The target was Prefoldin subunit 4 from Phytophthora.

Target sequence: MLAQQQEVEADVRKEDQLRINEFGRNNAALHEIREQKKALKDKLDTLDDANTDLMMGEGDNVQLFIGESFVEASEDFAQEYLEKRVEEANNELTKLQAEESKLEARQAALKKVLYGRFGQSINLEDK

Starting minibinder sequence: SELERLLREYGVPVRVRGEDIVDVLKALTERMLEQASPEGRLSREEVRLLLRVARRELGDDYNAYFRVRKFIFKIVEENR

The two are predicted to dock like this:
Amino acid sequence: MLAQQQEVEADVRKEDQLRINEFGRNNAALHEIREQKKALKDKLDTLDDANTDLMMGEGDNVQLFIGESFVEASEDFAQEYLEKRVEEANNELTKLQAEESKLEARQAALKKVLYGRFGQSINLEDK
Amino acid sequence: SELERLLREYGVPVRVRGEDIVDVLKALTERMLEQASPEGRLSREEVRLLLRVARRELGDDYNAYFRVRKFIFKIVEENR
Repeated sequence: MLAQQQEVEADVRKEDQLRINEFGRNNAALHEIREQKKALKDKLDTLDDANTDLMMGEGDNVQLFIGESFVEASEDFAQEYLEKRVEEANNELTKLQAEESKLEARQAALKKVLYGRFGQSINLEDK
Repeated sequence: SELERLLREYGVPVRVRGEDIVDVLKALTERMLEQASPEGRLSREEVRLLLRVARRELGDDYNAYFRVRKFIFKIVEENR
């Protein structure tokens, strides 16, 4: 009984330490993903404002802010440029959402195992 | 919710309110356009409101948001 308990405890400690390390890495990754999603959503709001201003204009040449310079472009080119930027940002958000969901599912599984093993003697809350 | 308030304010029909959220947002856009007088087109503020509500309602369904966004800007372009 006692020797069997010690063997189980030793094996569990190695596995549990690996799970704790993975949980920490995944928390950091989730934090970064959520910050990237926020930045992309803010970028999309800015692009949507620019598209609105383009559509409300008189319809001739417009000034685009690319990099740190204004570039004169036709309205059609500007519309296509902004729409492409929106598509790119939406595609990246879709990728980040999928990765976030995968990590959240993994974190829930790790949390269930670690709280099941250690109860309240371990703190897995990051907030 | 802000969407529910707007649906009542602009008189979106009850039968539409039970449909897919993309179709609800399209109907709201059309109702707002119908009431855009005397200009006959959506204001900048109305377009921003529609986009904000669409992003809030569609959350992480970014492809659905993109479809609603394209519809809103199509309406804006058609009524310049």

Nothing was measured in the laboratory; all structures and effects on binding were computed.

According to the prediction, the p.Arg44Lys candidate bound about as well as the template, meaning the best design so far, here the starting one. Binder Arg44 had touched target Thr52 and formed a salt bridge with Asp53. Lysine kept that bridge and traded Thr52 for target Met56 and Glu58, suggesting that either positive side chain suited this acidic spot. The template kept arginine.

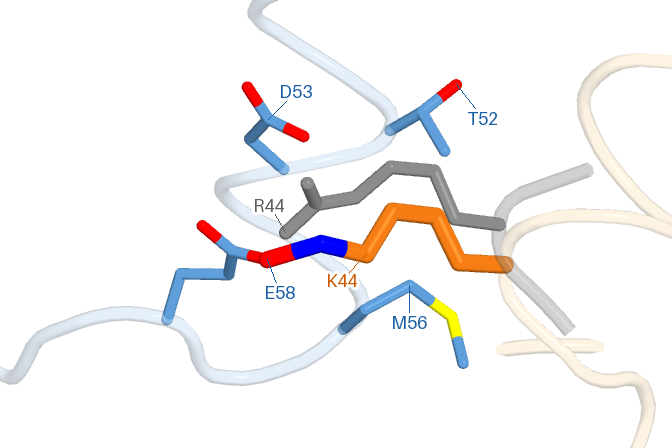
The p.Arg44Lys change (old side chain gray, new orange) is shown with target Thr52, Asp53, Met56 and Glu58 (blue). The close-ups each come from a single predicted structure, whose polar contacts are dashed; only those that persist from model to model count as bonds in the text.

The p.Leu42Val/p.Asp60Leu changes made predicted binding weaker. In the binder's loops, Leu42 had grazed target Met56, while Asp60 had paired with target Lys37 and touched Gln97. The candidate could not be placed reliably; losing the charge pair was a plausible cause, though neither change was isolated.

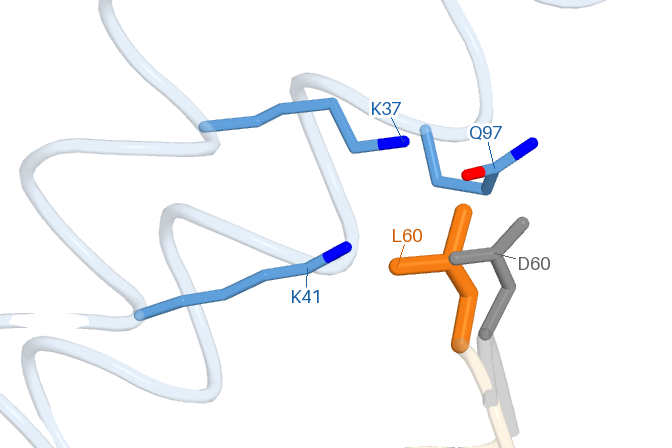
The p.Asp60Leu change is overlaid on the earlier pose, near target Lys37, Lys41 and Gln97.

In terms of modelled binding, p.Tyr62Phe/p.Ile75Leu was neither a gain nor a loss. Without its hydroxyl, the binder's ring at 62, in helix 5, still met target Leu93 and exchanged Lys41 for Gln97, so the hydroxyl seemed dispensable. Binder position 75 made no lasting contact with either side chain.

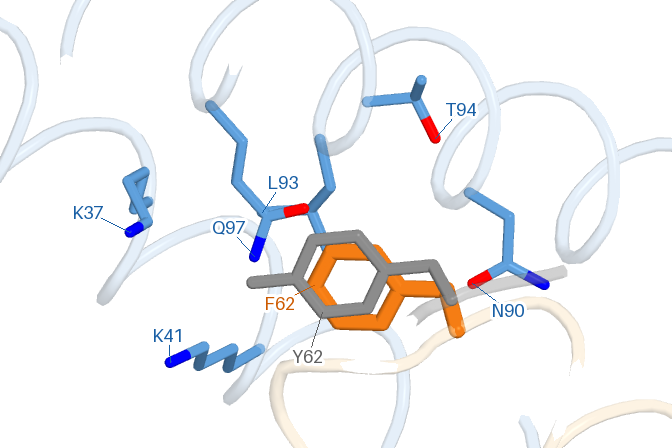
The p.Tyr62Phe change is shown with target Lys41, Leu93 and Gln97.

For the binder carrying p.Glu34Arg/p.Tyr62Gln, predicted association was on par with the template. Binder position 34, in helix 3, had no stable target contact before or after. Gln62 retained target Leu93 but lost Lys41, which suggested that an aromatic ring was not required there.

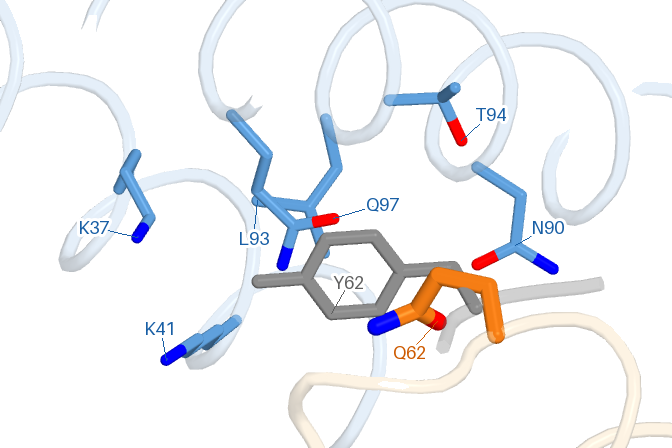
The p.Tyr62Gln change is shown with target Lys41, Asn90 and Leu93.

With the template as the baseline, p.Val47Ser/p.Asp60Gln lowered predicted affinity. Binder Val47, in helix 4, had rested against target Thr52, and binder Asp60 had paired with target Lys37. No dependable pose emerged, and the lost nonpolar surface, the lost charge or both could have been responsible.

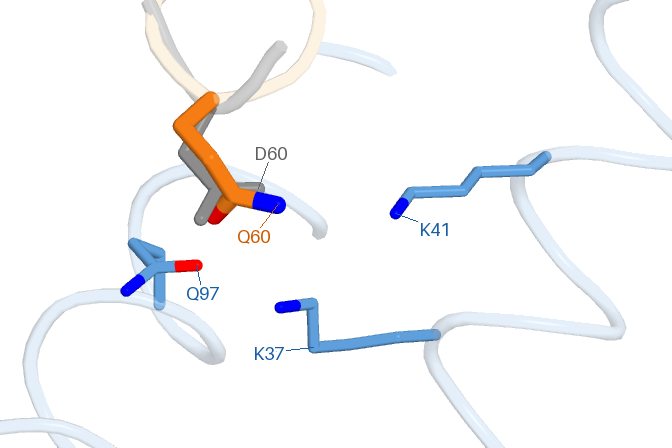
The p.Asp60Gln change is overlaid on the earlier pose, near target Lys37, Lys41 and Gln97.

The p.Arg55Asn/p.Tyr62Met candidate was predicted to bind better than the template. Binder Arg55, in helix 4, had touched target Leu44 and bridged to Asp45 and Asp48; the shorter asparagine hydrogen-bonded to target Asp45 and the Lys41 backbone. Binder Met62 lay against target Asn90 and Leu93, where its flexible chain may have fitted more easily than a ring. Neither change could be credited alone, and both entered the template.

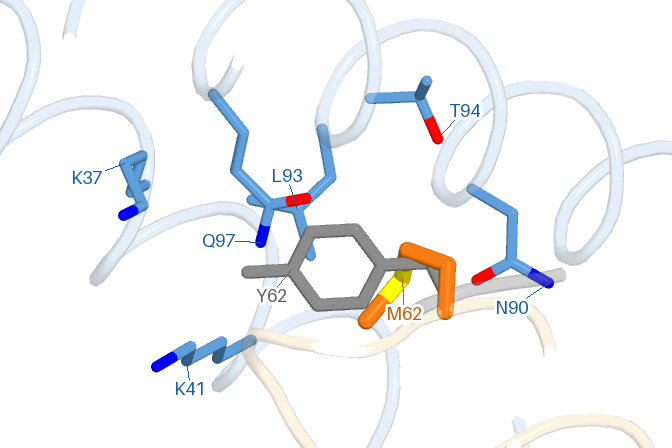
The p.Tyr62Met change is shown with target Lys41, Asn90 and Leu93.

The p.Phe66His/p.Phe73Leu changes made computed binding far weaker. Along binder helix 5, Phe66 had covered target Val86, and Phe73 had covered target Asn51 and Met55. The candidate had no trustworthy pose. A more polar ring at 66 or a smaller side chain at 73 may have weakened the hydrophobic packing.

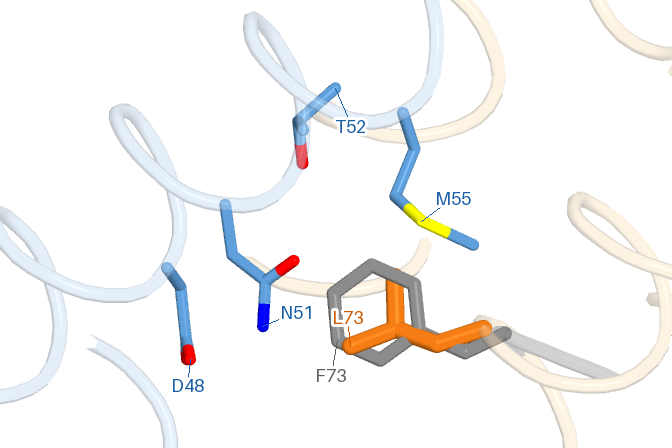
The p.Phe73Leu change is shown with target Asp48, Asn51, Thr52 and Met55.

In terms of predicted binding, p.Asp60Ser was a step backward. In this template, binder Asp60 had formed salt bridges with target Lys37 and Lys41, whereas serine only brushed target Gln97. This single change pointed to the value of the negative charge, consistent with the earlier candidates carrying leucine or glutamine there.

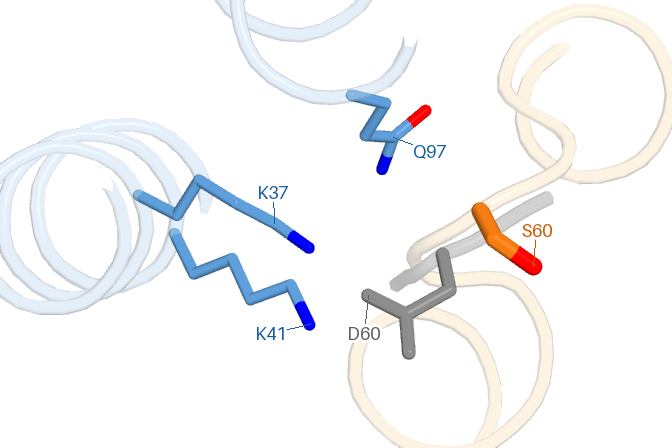
The p.Asp60Ser change is shown with target Lys37, Lys41 and Gln97.

For the binder carrying p.Ser43Val/p.Asn55Arg, modelled association was disfavored relative to the template. Binder loop position 43 skimmed target Met56 either way. Arg55 regained salt bridges to target Asp45 and Asp48 but gave up the hydrogen bond to the Lys41 backbone. Binder Arg48, Leu51 and Met62 also lost packing, which may have outweighed the restored charge pairs.

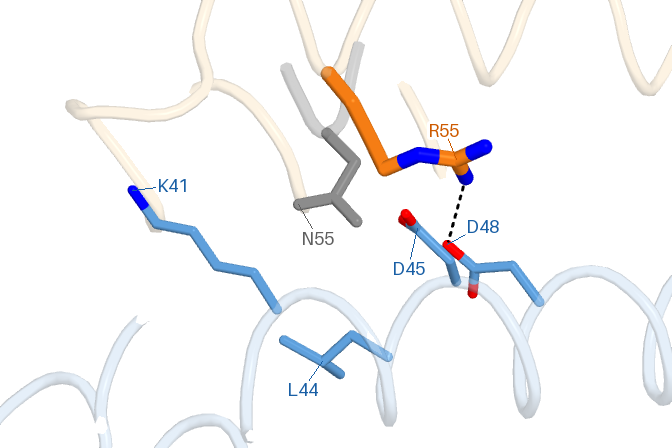
The p.Asn55Arg change is shown with target Lys41, Leu44, Asp45 and Asp48.

Against the same template, p.Asn55Arg/p.Arg69Val raised predicted affinity. Binder Arg69, in helix 5, had bridged to target Asp48 and Glu83 and touched Val86; valine scarcely reached target Met55. Binder Arg55 swapped asparagine's hydrogen bonds for salt bridges to target Asp45 and Asp48. The pose shifted, bringing binder Leu51 against target Asn51 and Met55, and the binder's Gly59 backbone into a hydrogen bond with target Asn90. Since Arg55 had also appeared in the preceding, weaker candidate, removing Arg69 plausibly allowed a better fit. Both changes were carried forward.

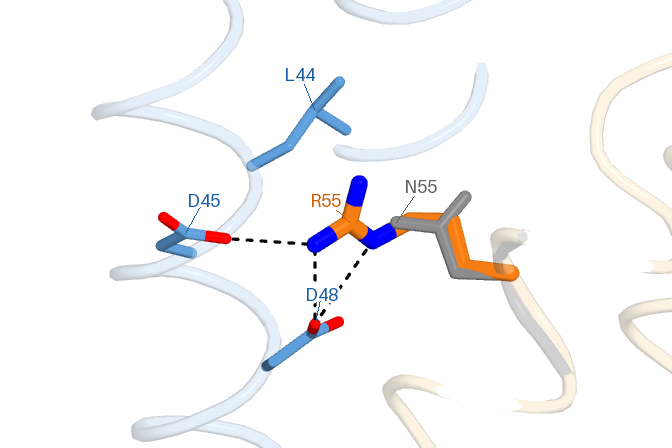
The p.Asn55Arg change is shown with target Leu44, Asp45 and Asp48, the old binder overlaid on the new pose.

According to the prediction, the p.Ser43Thr/p.Val69Phe candidate bound much like the new template. Binder Thr43 remained at the fringe of target Met56, while Phe69 reached further than valine to lie against target Asn51 and Met55. The added contact brought no clear benefit, and neither change was kept.

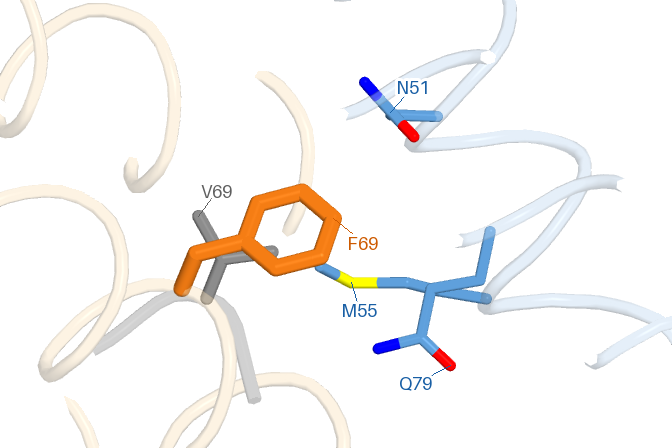
The p.Val69Phe change is shown with target Asn51, Met55 and Gln79.

The p.Phe66Lys change made predicted binding far weaker. The binder's ring had lain across target Glu83, Val86 and Glu87, but lysine hardly met Glu83. The pose moved, and binder Leu51 lost target Asn51 and Met55. Despite the nearby acids, this site apparently needed a broad nonpolar face more than a positive charge.

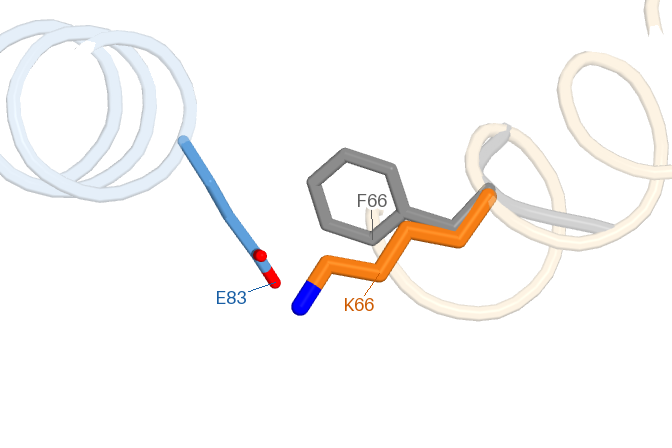
The p.Phe66Lys change is shown with target Glu83, the old binder overlaid on the new pose.

In terms of computed binding, p.Arg44Phe/p.Arg48Ile was a large step backward. On binder helix 4, Arg44 had paired with target Asp53, and Arg48 with target Asp49. No reliable pose was found, probably because hydrophobic replacements left those aspartates without positive partners, though the changes were not separated.

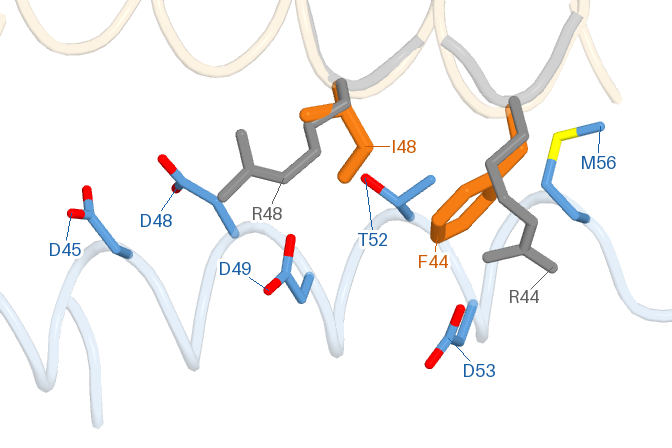
The p.Arg44Phe/p.Arg48Ile changes are overlaid on the earlier pose, near target Asp49, Thr52, Asp53 and Met56.

For the binder carrying p.Phe73Lys, expected association was about level with the template. Binder Phe73 had contacted target Leu54, Met55, Glu75 and Gln79. Lysine still leaned on Met55 and hydrogen-bonded to Gln79, perhaps offsetting the lost ring. Position 73 thus tolerated a change that position 66 had not, although the template kept phenylalanine.

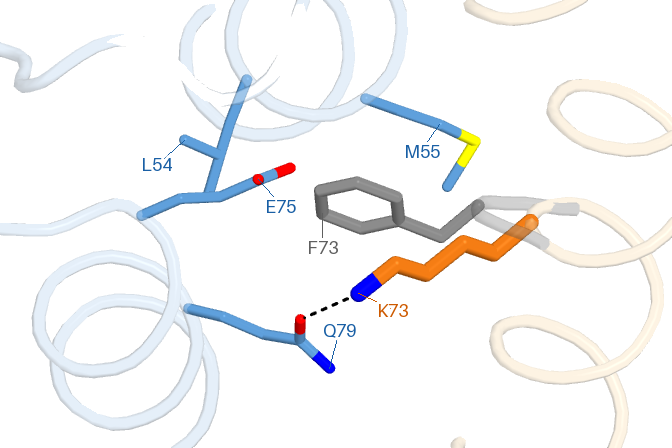
The p.Phe73Lys change is shown with target Leu54, Met55, Glu75 and Gln79.

With the template as the baseline, p.Val47Lys sharply lowered predicted affinity. Binder Val47 had nestled among target Thr52, Met55 and Met56. Lysine kept the methionines but lost Thr52, and in the shifted pose binder Arg44 and Arg48 lost their bridges to target Asp53 and Asp49. A long, charged chain seemed ill suited to this largely nonpolar patch.

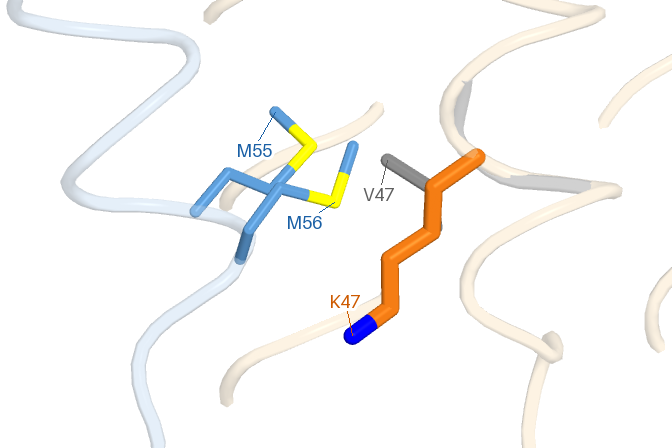
The p.Val47Lys change is shown with target Met55 and Met56, the old binder overlaid on the new pose.

The p.Leu51His/p.Phe66Arg candidate was predicted to bind far worse than the template. Binder Leu51 had sat against target Asp48, Asn51, Thr52 and Met55, and binder Phe66 against the patch around target Val86. With both made polar, no convincing pose remained. The result echoed lysine at 66, leaving the histidine's share uncertain.

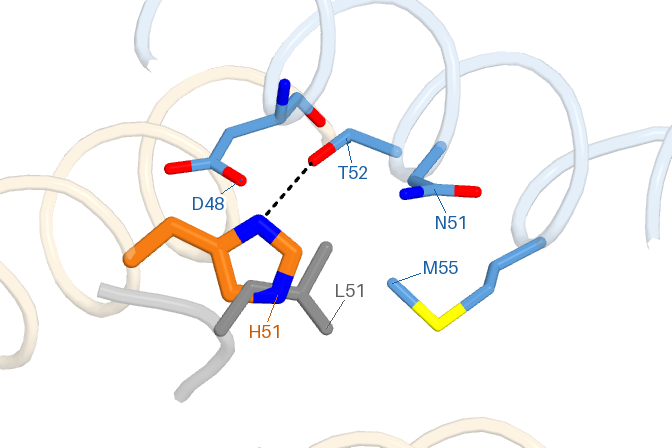
The p.Leu51His change is shown with target Asp48, Asn51, Thr52 and Met55.

The p.Glu77Arg change made modelled binding stronger. Binder Glu77, in helix 5, had been close to the like charge of target Glu75; arginine instead formed salt bridges with target Glu75 and Asp76. Binder Arg48 also gained contact with target Asp48 and Thr52. Turning repulsion into attraction was the likely explanation, and this candidate became the template.

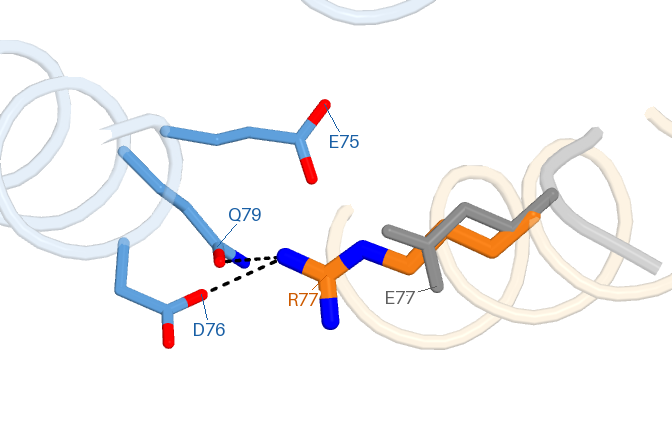
The p.Glu77Arg change is shown with target Glu75, Asp76 and Gln79.

In terms of predicted binding, p.Val47Ser/p.Leu51Tyr was a major setback. Binder Ser47 kept target Thr52 but lost Met55 and Met56, while binder Tyr51 touched the same residues as leucine had. Binder Arg48 also lost its bridge to target Asp48. Reduced methionine packing could have explained the decline, although tyrosine's bulk may have contributed.

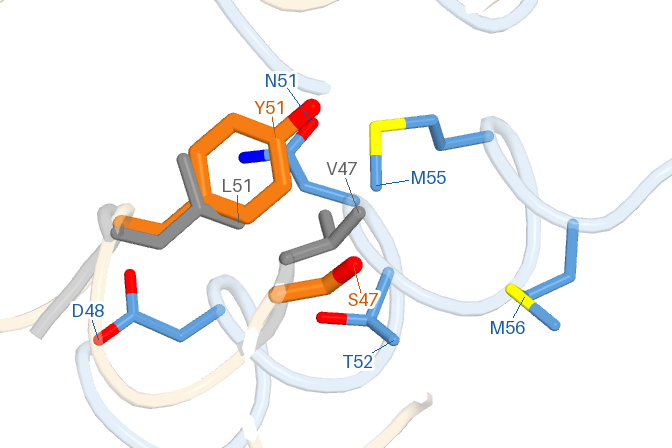
The p.Val47Ser/p.Leu51Tyr changes are shown with target Asp48, Asn51, Thr52, Met55 and Met56.

The best design was p.Tyr62Met/p.Arg69Val/p.Glu77Arg, with position 55 back to its original arginine. It was predicted to bind far better than the starting design, through a confidently modelled interface.

Final sequence: SELERLLREYGVPVRVRGEDIVDVLKALTERMLEQASPEGRLSREEVRLLLRVARRELGDDMNAYFRVVKFIFKIVRENR

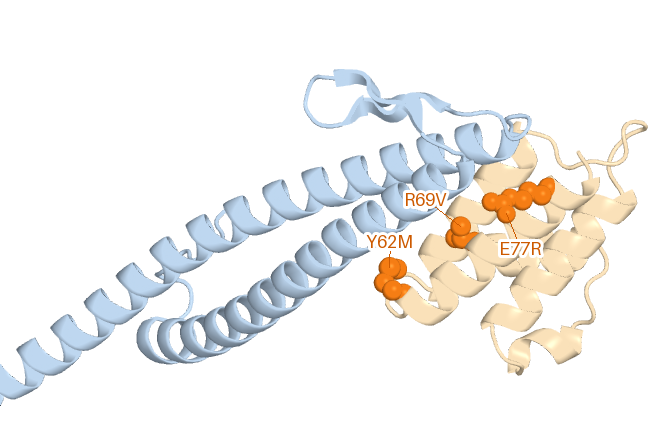
The final complex is shown with the target pale blue, the binder pale orange and the side chains that differ from the start as orange spheres.

Overall, the predictions favored a binder whose helices 4 and 5 offered a nonpolar center bordered by positive charge. Binder Val47 and Leu51 covered the area around target Thr52 and Met55, and binder Phe66 covered target Val86. Around them, binder Arg44, Arg48 and Arg55 met target Asp48, Asp49 and Asp53, while binder Lys70, Arg77 and Arg80 met target Glu75, Asp76 and Glu83. Binder position 62 accepted varied side chains, 44 and 73 tolerated lysine, and 69 did comparably with valine or phenylalanine. Aspartate was preferred at binder position 60 in the earlier pose, although it was not among the final contacts. The predictions argued against polar or charged residues at binder positions 47 and 66, an acid at 77, hydrophobic replacements at 44 and 48 together and, less certainly, histidine or tyrosine at 51.